Fitting a nanobody to the loops of a Rieske domain

This site on a Rieske domain-containing protein from a Myxococcales bacterium mixes aromatic rings and prolines with acidic and basic side chains, mostly on loops. A binder has to cover the nonpolar parts without stranding the charges beside them. All structures and binding changes here came from computation, and none was measured at the bench.

Target: MAYERVANLNDIPHGRGLCVEIGPVEVGLFRVGGEVYAMENRCPHGDAQLSEGDLAGCVIVCSAHGWDFDVTTGFKPGDPDGFPIPCFAVRIDGDDVSVDVDDVINMRRRR

Starting nanobody: QVQLQESGGGLVQAGGSLRLSCAASGNIDSIYNVGWYRQAPGKEREFVAAIYRYGYTFYADSVKGRFTISRDNAKNTVYLQMNSLKPEDTAVYYCASGNLEYWGQGTQVTVSS

Here is the predicted structure of the unmutated complex.
């Protein structure tokens, strides 16, 4: 599928995320160390927006119940029994941030 | 507040197929991500497959290409279609919410050689 341009890099806040919508999919954008990561924006427990949480390093902490997720992998830190939040491919061209919601990078098929 | 109920397990010969169901009831408005786990006797519980809010799916390597997870939102039911079953797939299969807070009681799948 194709990348959709969804944000200006400078609009992505530090210390939390930015919520964007791509068709029916709500995506959270998170800046970590000069990179941008994209994931499904709804916390699986409480349906809260992850983008409104606190981002410390690569870990976003959900504002509703304090659940944490590594935005680079989609997994809860230290939880080998869980399954990850879908993370999407991101491309940055200058200040243009684009996301491909059909390229789920932490669930890529073998081919 | 949320109840998950598995069904569809049974005895099947190797190479056969089964479809498991996980029906959700109660206060399910916040439960969109559902996973399947399995536990064989004497082994740790392991992840099998998950389906997400927007239809994305995730599979353990051991079942990719053989198992398919799907959802019928009208019935609040998640399915696990298991094809090309092997004796090593023998286990109790559990469905669970994405936060692992709610679990079904399990359904036995036994694959004979």
């Amino acid at each position: 599928m194709a990348y959709e341009r969804v944000a200006n890099l400078n609009d992505i806040p530090h210390g939390r995320g930015l919520c964007v919508e791509i068709g029916p999919v709500e995506v959270g954008l998170f800046r970590v160390g000069g990179e941008v990561y994209a994931m499904e924006n709804r916390c699986p427990h409480g349906d809260a927006q992850l983008s409104e949480g606190d981002l410390a390093g690569c870990v976003i902490v959900c504002s509703a119940h304090g659940w944490d997720f590594d935005v680079t992998t989609g997994f809860k830190p230290g939880d080998p029994d869980g399954f990850p939040i879908p993370c999407f491919a991101v491309r940055i061209d200058g200040d243009d941030v684009s996301v491909d919601v059909d390229d789920v990078i932490n669930m890529r098929r073998r081919r | 507040q949320v109840q998950l109920q598995e069904s569809g397990g049974g005895l099947v010969q190797a190479g056969g197929s089964l479809r498991l169901s996980c029906a959700a009831s109660g206060n399910i408005d916040s439960i969109y991500n559902v996973g399947w786990y399995r536990q064989a006797p004497g082994k740790e519980r392991e992840f099998v497959a998950a389906i997400y809010r927007y239809g994305y799916t995730f599979y353990a390597d051991s079942v990719k290409g053989r198992f398919t997870i799907s959802r019928d939102n009208a019935k609040n039911t998640v399915y696990l279609q298991m094809n090309s079953l092997k004796p090593e797939d023998t286990a109790v299969y559990y469905c669970a919410s994405g936060n692992l807070e709610y679990w079904g009681q399990g359904t036995q799948v036994t694959v004979s050689s």

Residues are numbered sequentially along each chain, with no antibody scheme applied. In the starting model, binder N33, Y37, F47, A50, Y52 and F58 surrounded target F83, while CDR3 reached target H45 through N99. This was the first reference, and each design was built from and compared with the best one so far.

The first design modeled V34L+R53D, and it appeared to impair binding. No reliable pose emerged. Binder V34 had only grazed target F83, but R53, in CDR2, had lain against target R42 and formed a salt bridge with D47. An aspartate there would presumably repel that former partner, although the leucine may have contributed too.

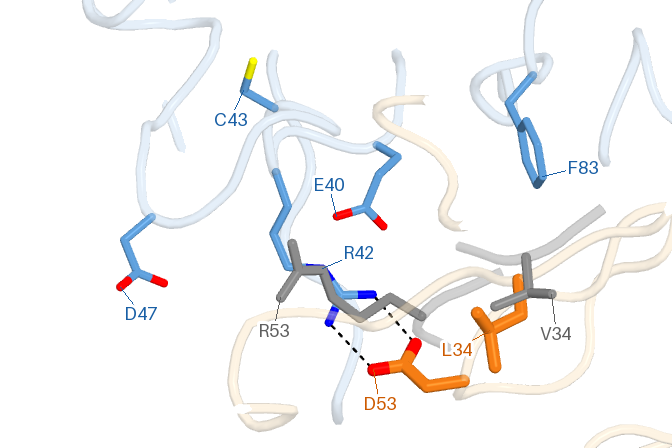
V34L and R53D near target R42, D47 and F83, with old side chains gray, new ones orange and target residues blue. Throughout, dashed lines are the polar contacts of just the one model drawn; the description keeps to bonds found in a majority of the models.

G98L+L100H, in CDR3, was evaluated next, and the prediction was favorable. Glycine had hardly reached target F83, whereas L98 packed against the ring, a plausible source of the gain. Position 100 had no stable contact before or after. Binder N33 gained target P44 and N99 hydrogen-bonded to the H45 backbone, while Y37 lost its hydrogen bond to target D81 and A50 left F83. This became the reference.

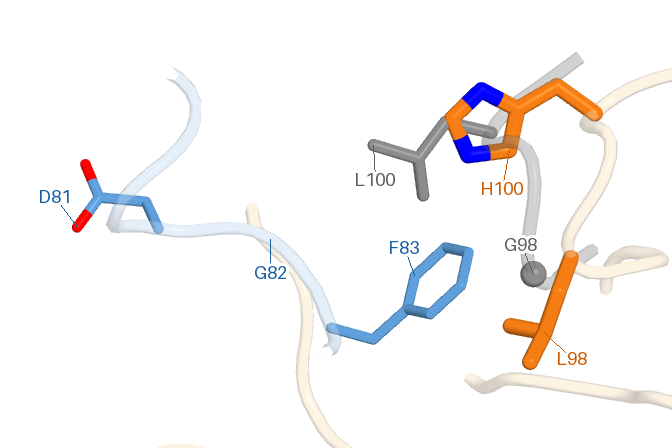
G98L and L100H beside target D81, G82 and F83.

Modeling Y56R+F58D suggested much poorer binding. In CDR2, Y56 had rested on target P86, F88 and V104 and hydrogen-bonded to the V101 backbone, while F58 had covered target F75, F83, P84 and M107. The variant could not be placed with confidence, probably because charged groups are costly on such nonpolar patches.

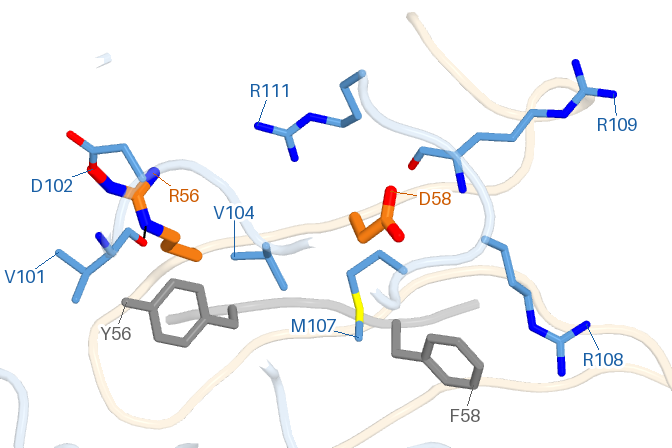
Y56R and F58D near target V101, V104 and M107.

With Y32F+R53Y, predicted binding fell far below the reference, and the pose was uncertain. Binder Y32, in CDR1, had only brushed target D47, so losing its hydroxyl seems the smaller change. Tyrosine at 53 could not supply the positive charge that had paired with that aspartate.

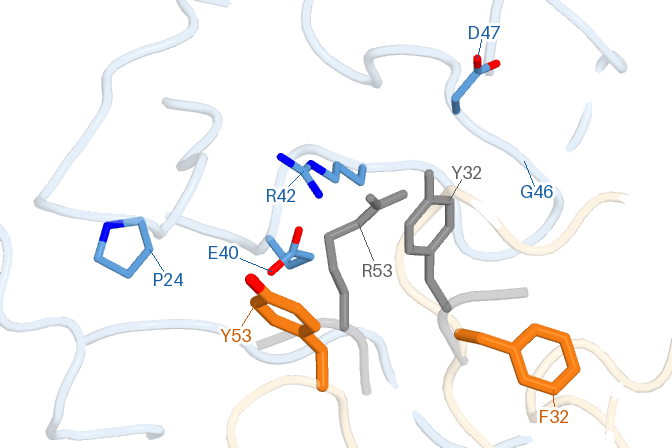
Y32F and R53Y with target E40, R42 and D47.

Judged against the reference, Y32A+N99H had a looser predicted hold. Alanine gave up the marginal touch of binder Y32 on target D47. N99 had contacted target H45 and W67; H99 kept W67 and reached F69 and K76, but lost H45 and the hydrogen bond to its backbone. The new packing may not have repaid those losses.

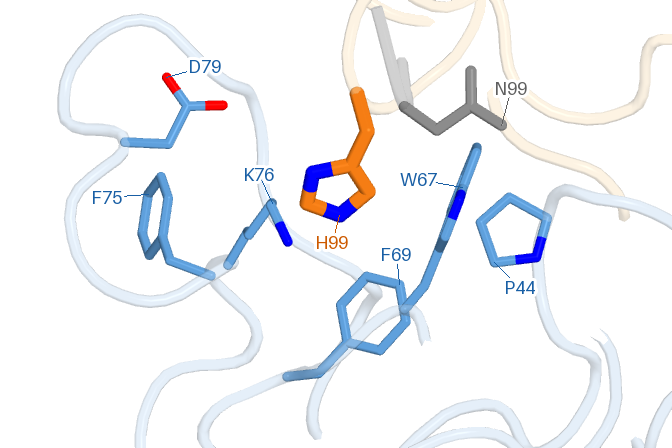
N99H near target W67, F69 and K76, with the old binder laid onto the new pose.

Y54M+Y56V was predicted to be a large impairment, with no dependable pose. Binder Y54 had lain across target P24, V25 and E40 and hydrogen-bonded to the E26 backbone. Both mutations removed a ring and a hydroxyl, and valine is probably too short to span target P86, F88 and V104 as Y56 had.

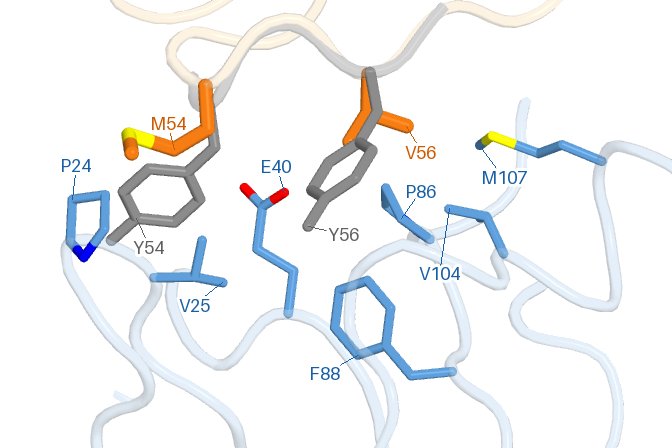
Y54M and Y56V near target P24, V25, P86 and F88, with the variant laid onto the earlier design's pose.

The next design carried R53Y+L98V, which appeared in the model to weaken binding severely. Its placement was unresolved. Again the charge facing target D47 was gone, and the side chain on target F83 was now shorter. Two poor results with tyrosine cast suspicion on binder position 53, though neither isolated it.

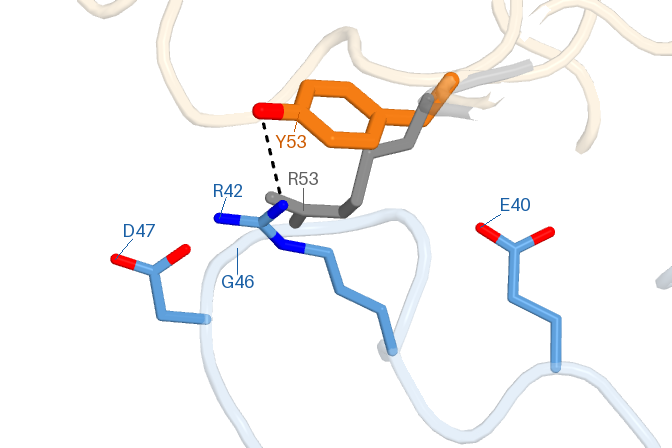
R53Y facing target E40, R42 and D47.

For N33L+Y54N, the computed verdict was strongly unfavorable, and no convincing complex formed. Binder N33 had packed against target P44, where a bulkier leucine might not fit. Asparagine at 54 can hydrogen-bond, but offers little of the flat surface that tyrosine had presented to target P24 and V25.

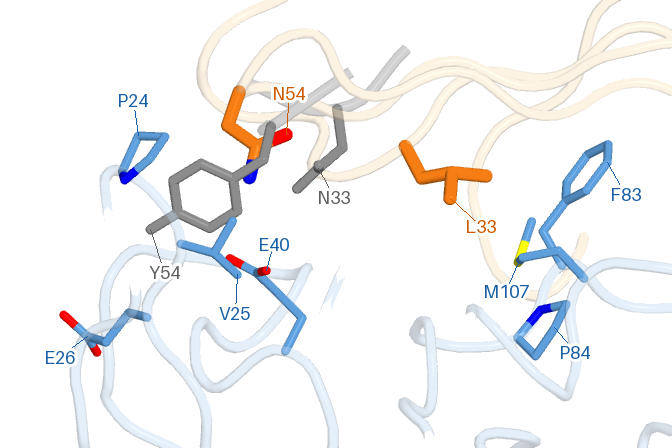
N33L and Y54N with target P24, V25, E26 and F83.

Evaluating T57M+F58Y pointed to better predicted binding. Binder position 57 only skimmed target M107 with either side chain, and Y58 kept the phenylalanine's contacts with target F75, F83, P84 and M107. Framework F47 newly met target G82. These small differences do not clearly explain the gain. Both mutations were carried into the new reference.

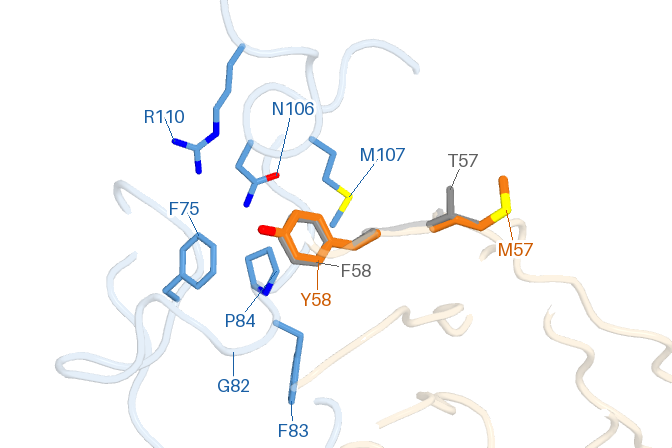
T57M and F58Y beside target F75, F83, P84 and M107.

R53K+L98I sent predicted binding far down. Binder K53 kept the salt bridge to target D47, but sat near the like charge of R42 without the arginine's packing. I98 kept target F83 and added P44, while binder F47 lost target G82. Arginine's flat guanidinium can stack on another arginine, so charge alone may be insufficient at 53, though the isoleucine could share the blame.

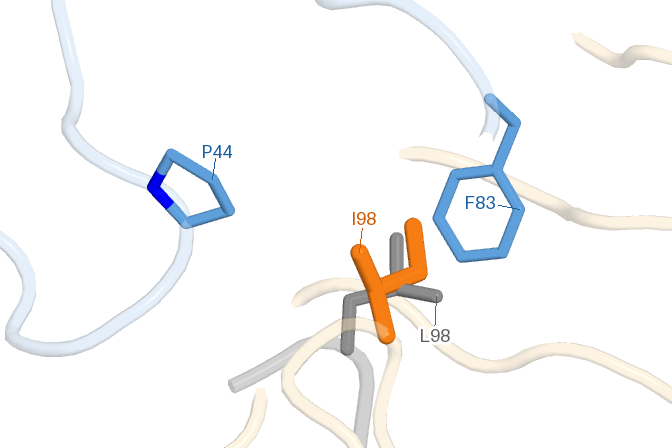
L98I next to target P44 and F83.

Beside the reference, Y52G+Y54F was expected to hold far more loosely, and its pose was unreliable. Binder Y52 had packed against target F83, P84, P86 and M107 and hydrogen-bonded to the P84 backbone. Glycine removed that whole side chain, probably a heavier loss than the hydroxyl of Y54, the ring lying over target P24, V25 and E40.

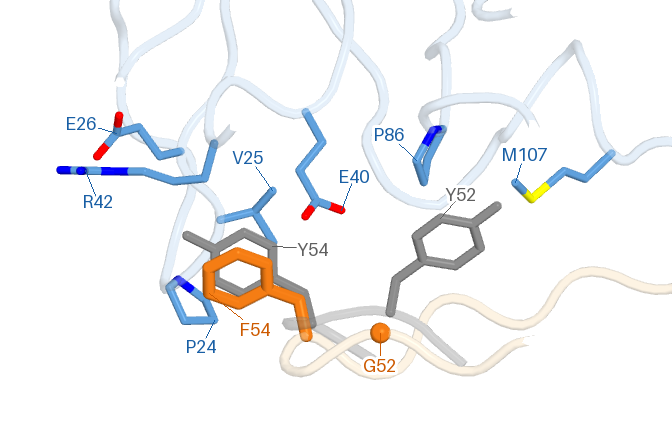
Y52G and Y54F near target P24, V25, P86 and M107, with the variant laid onto the earlier design's pose.

Y52W+L98K came out as a probable major impairment, without a trustworthy pose. Tryptophan at binder position 52 may have been too large for the space by target P84 and P86, and it lacks the tyrosine hydroxyl. Lysine simultaneously replaced the leucine on target F83, so the two effects could not be separated.

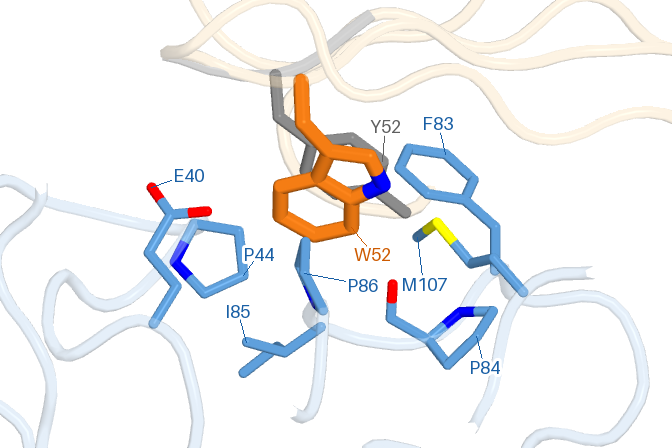
Y52W among target F83, P84, P86 and M107.

When L98R+N99Y was modeled, it appeared to enhance binding. Binder position 98 moved from target F83 to H45. N99 had contacted only H45, but Y99 packed among target P44, W67, F69, K76, G82 and F83. Its main chain hydrogen-bonded to that of P44, and it made another hydrogen bond to the F83 backbone.

In the framework, binder Y37 regained its hydrogen bond and packing with target D81, and R45 formed a salt bridge to the same residue, while F47 lost target G82. The tyrosine probably filled a largely aromatic pocket and took over the covering of F83, although it was never tested without R98. This became the reference.

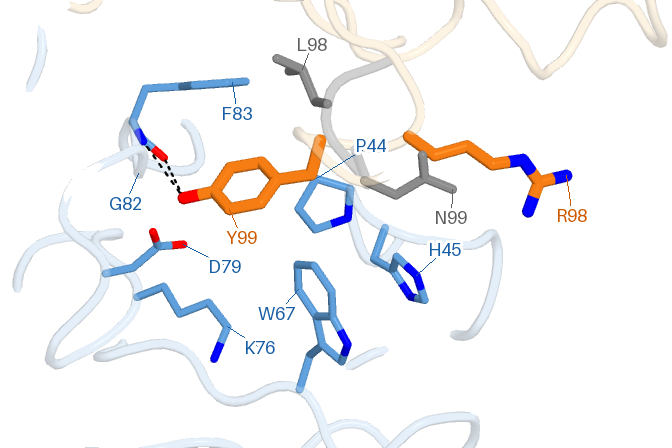
L98R and N99Y with target P44, H45, W67 and F83.

R53I+E101D was assessed, and the prediction was heavily unfavorable, with no settled pose. Isoleucine could not pair with target D47 as binder R53 had. Binder E101 had packed and hydrogen-bonded against target H45, and aspartate, one methylene shorter, may have fallen short of it.

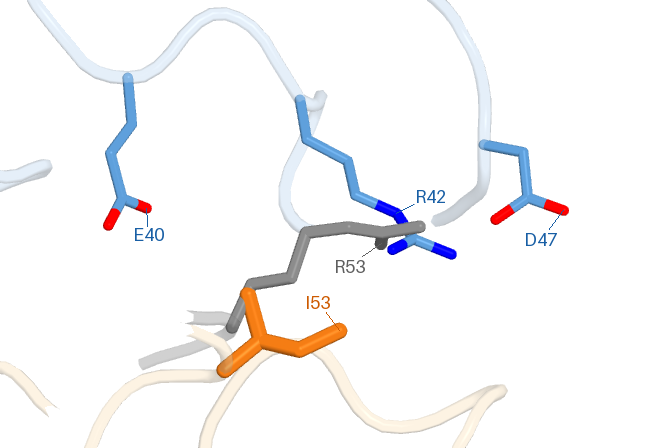
R53I opposite target E40, R42 and D47.

The model for Y52F+Y58W suggested poorer binding. Binder F52 kept the tyrosine's packing but lost the hydrogen bond to the target P84 backbone. W58 stayed on target P84 and M107 but left F83. Binder R53 was no longer close to the charge of target R42, yet any relief was apparently outweighed.

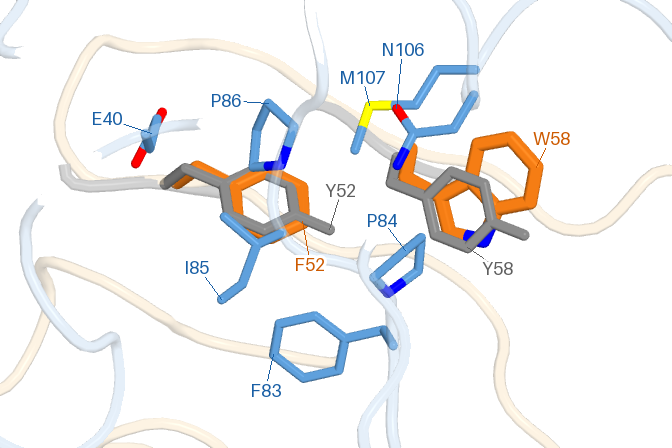
Y52F and Y58W around target F83, P84, P86 and M107.

With R98E+Y99R, predicted binding dropped sharply and the complex could not be posed confidently. The charge of the binder residue on target H45 was reversed, and the ring nested among target P44, W67, F69 and F83 was lost. Arginine probably suited that pocket poorly, especially with target K76 alongside.

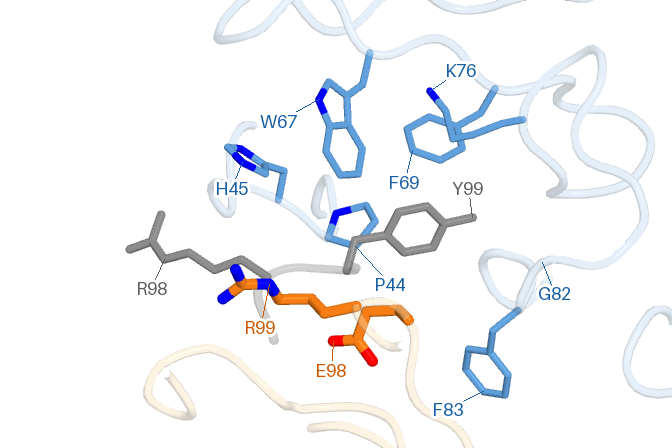
R98E and Y99R near target H45, W67, F69 and K76.

The best design overall was the reference that emerged from L98R+N99Y, differing from the start by T57M+F58Y+G98R+N99Y+L100H. It was predicted to bind far better than the starting nanobody, with a confidently modeled interface. Binder H100, initially without a steady partner, now packed against target W67, D79 and D81 and hydrogen-bonded to D79.

Final nanobody: QVQLQESGGGLVQAGGSLRLSCAASGNIDSIYNVGWYRQAPGKEREFVAAIYRYGYMYYADSVKGRFTISRDNAKNTVYLQMNSLKPEDTAVYYCASRYHEYWGQGTQVTVSS

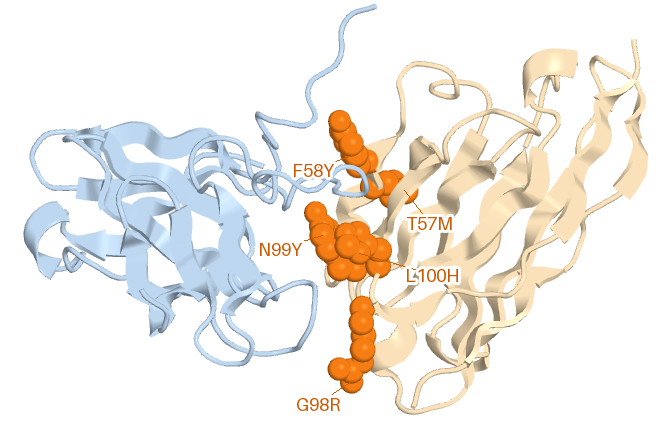
The final complex, with the target pale blue, the binder pale orange and side chains that differ from the start as orange spheres.

For this target, the predictions favor aromatic side chains that combine packing with hydrogen bonds to the target's backbone. On the binder, that means Y52 over target F83, P84 and P86, Y54 by P24 and E26, Y56 by F88 and V101, and Y99 in the pocket lined by P44, W67 and F69. Binder Y58, Y37 and F47 help enclose target F83. Around this core, the models favor binder R53 against target D47 and R42, R45 against D81, H100 against D79, and R98 and E101 against H45. Position 98 also accommodated leucine when it faced target F83.

The predictions argue against replacing binder R53, even with lysine, against shrinking or charging the CDR2 aromatics, against tryptophan at 52 or 58, and against arginine at 99. Because every design changed two residues, these preferences for individual positions remain inferences.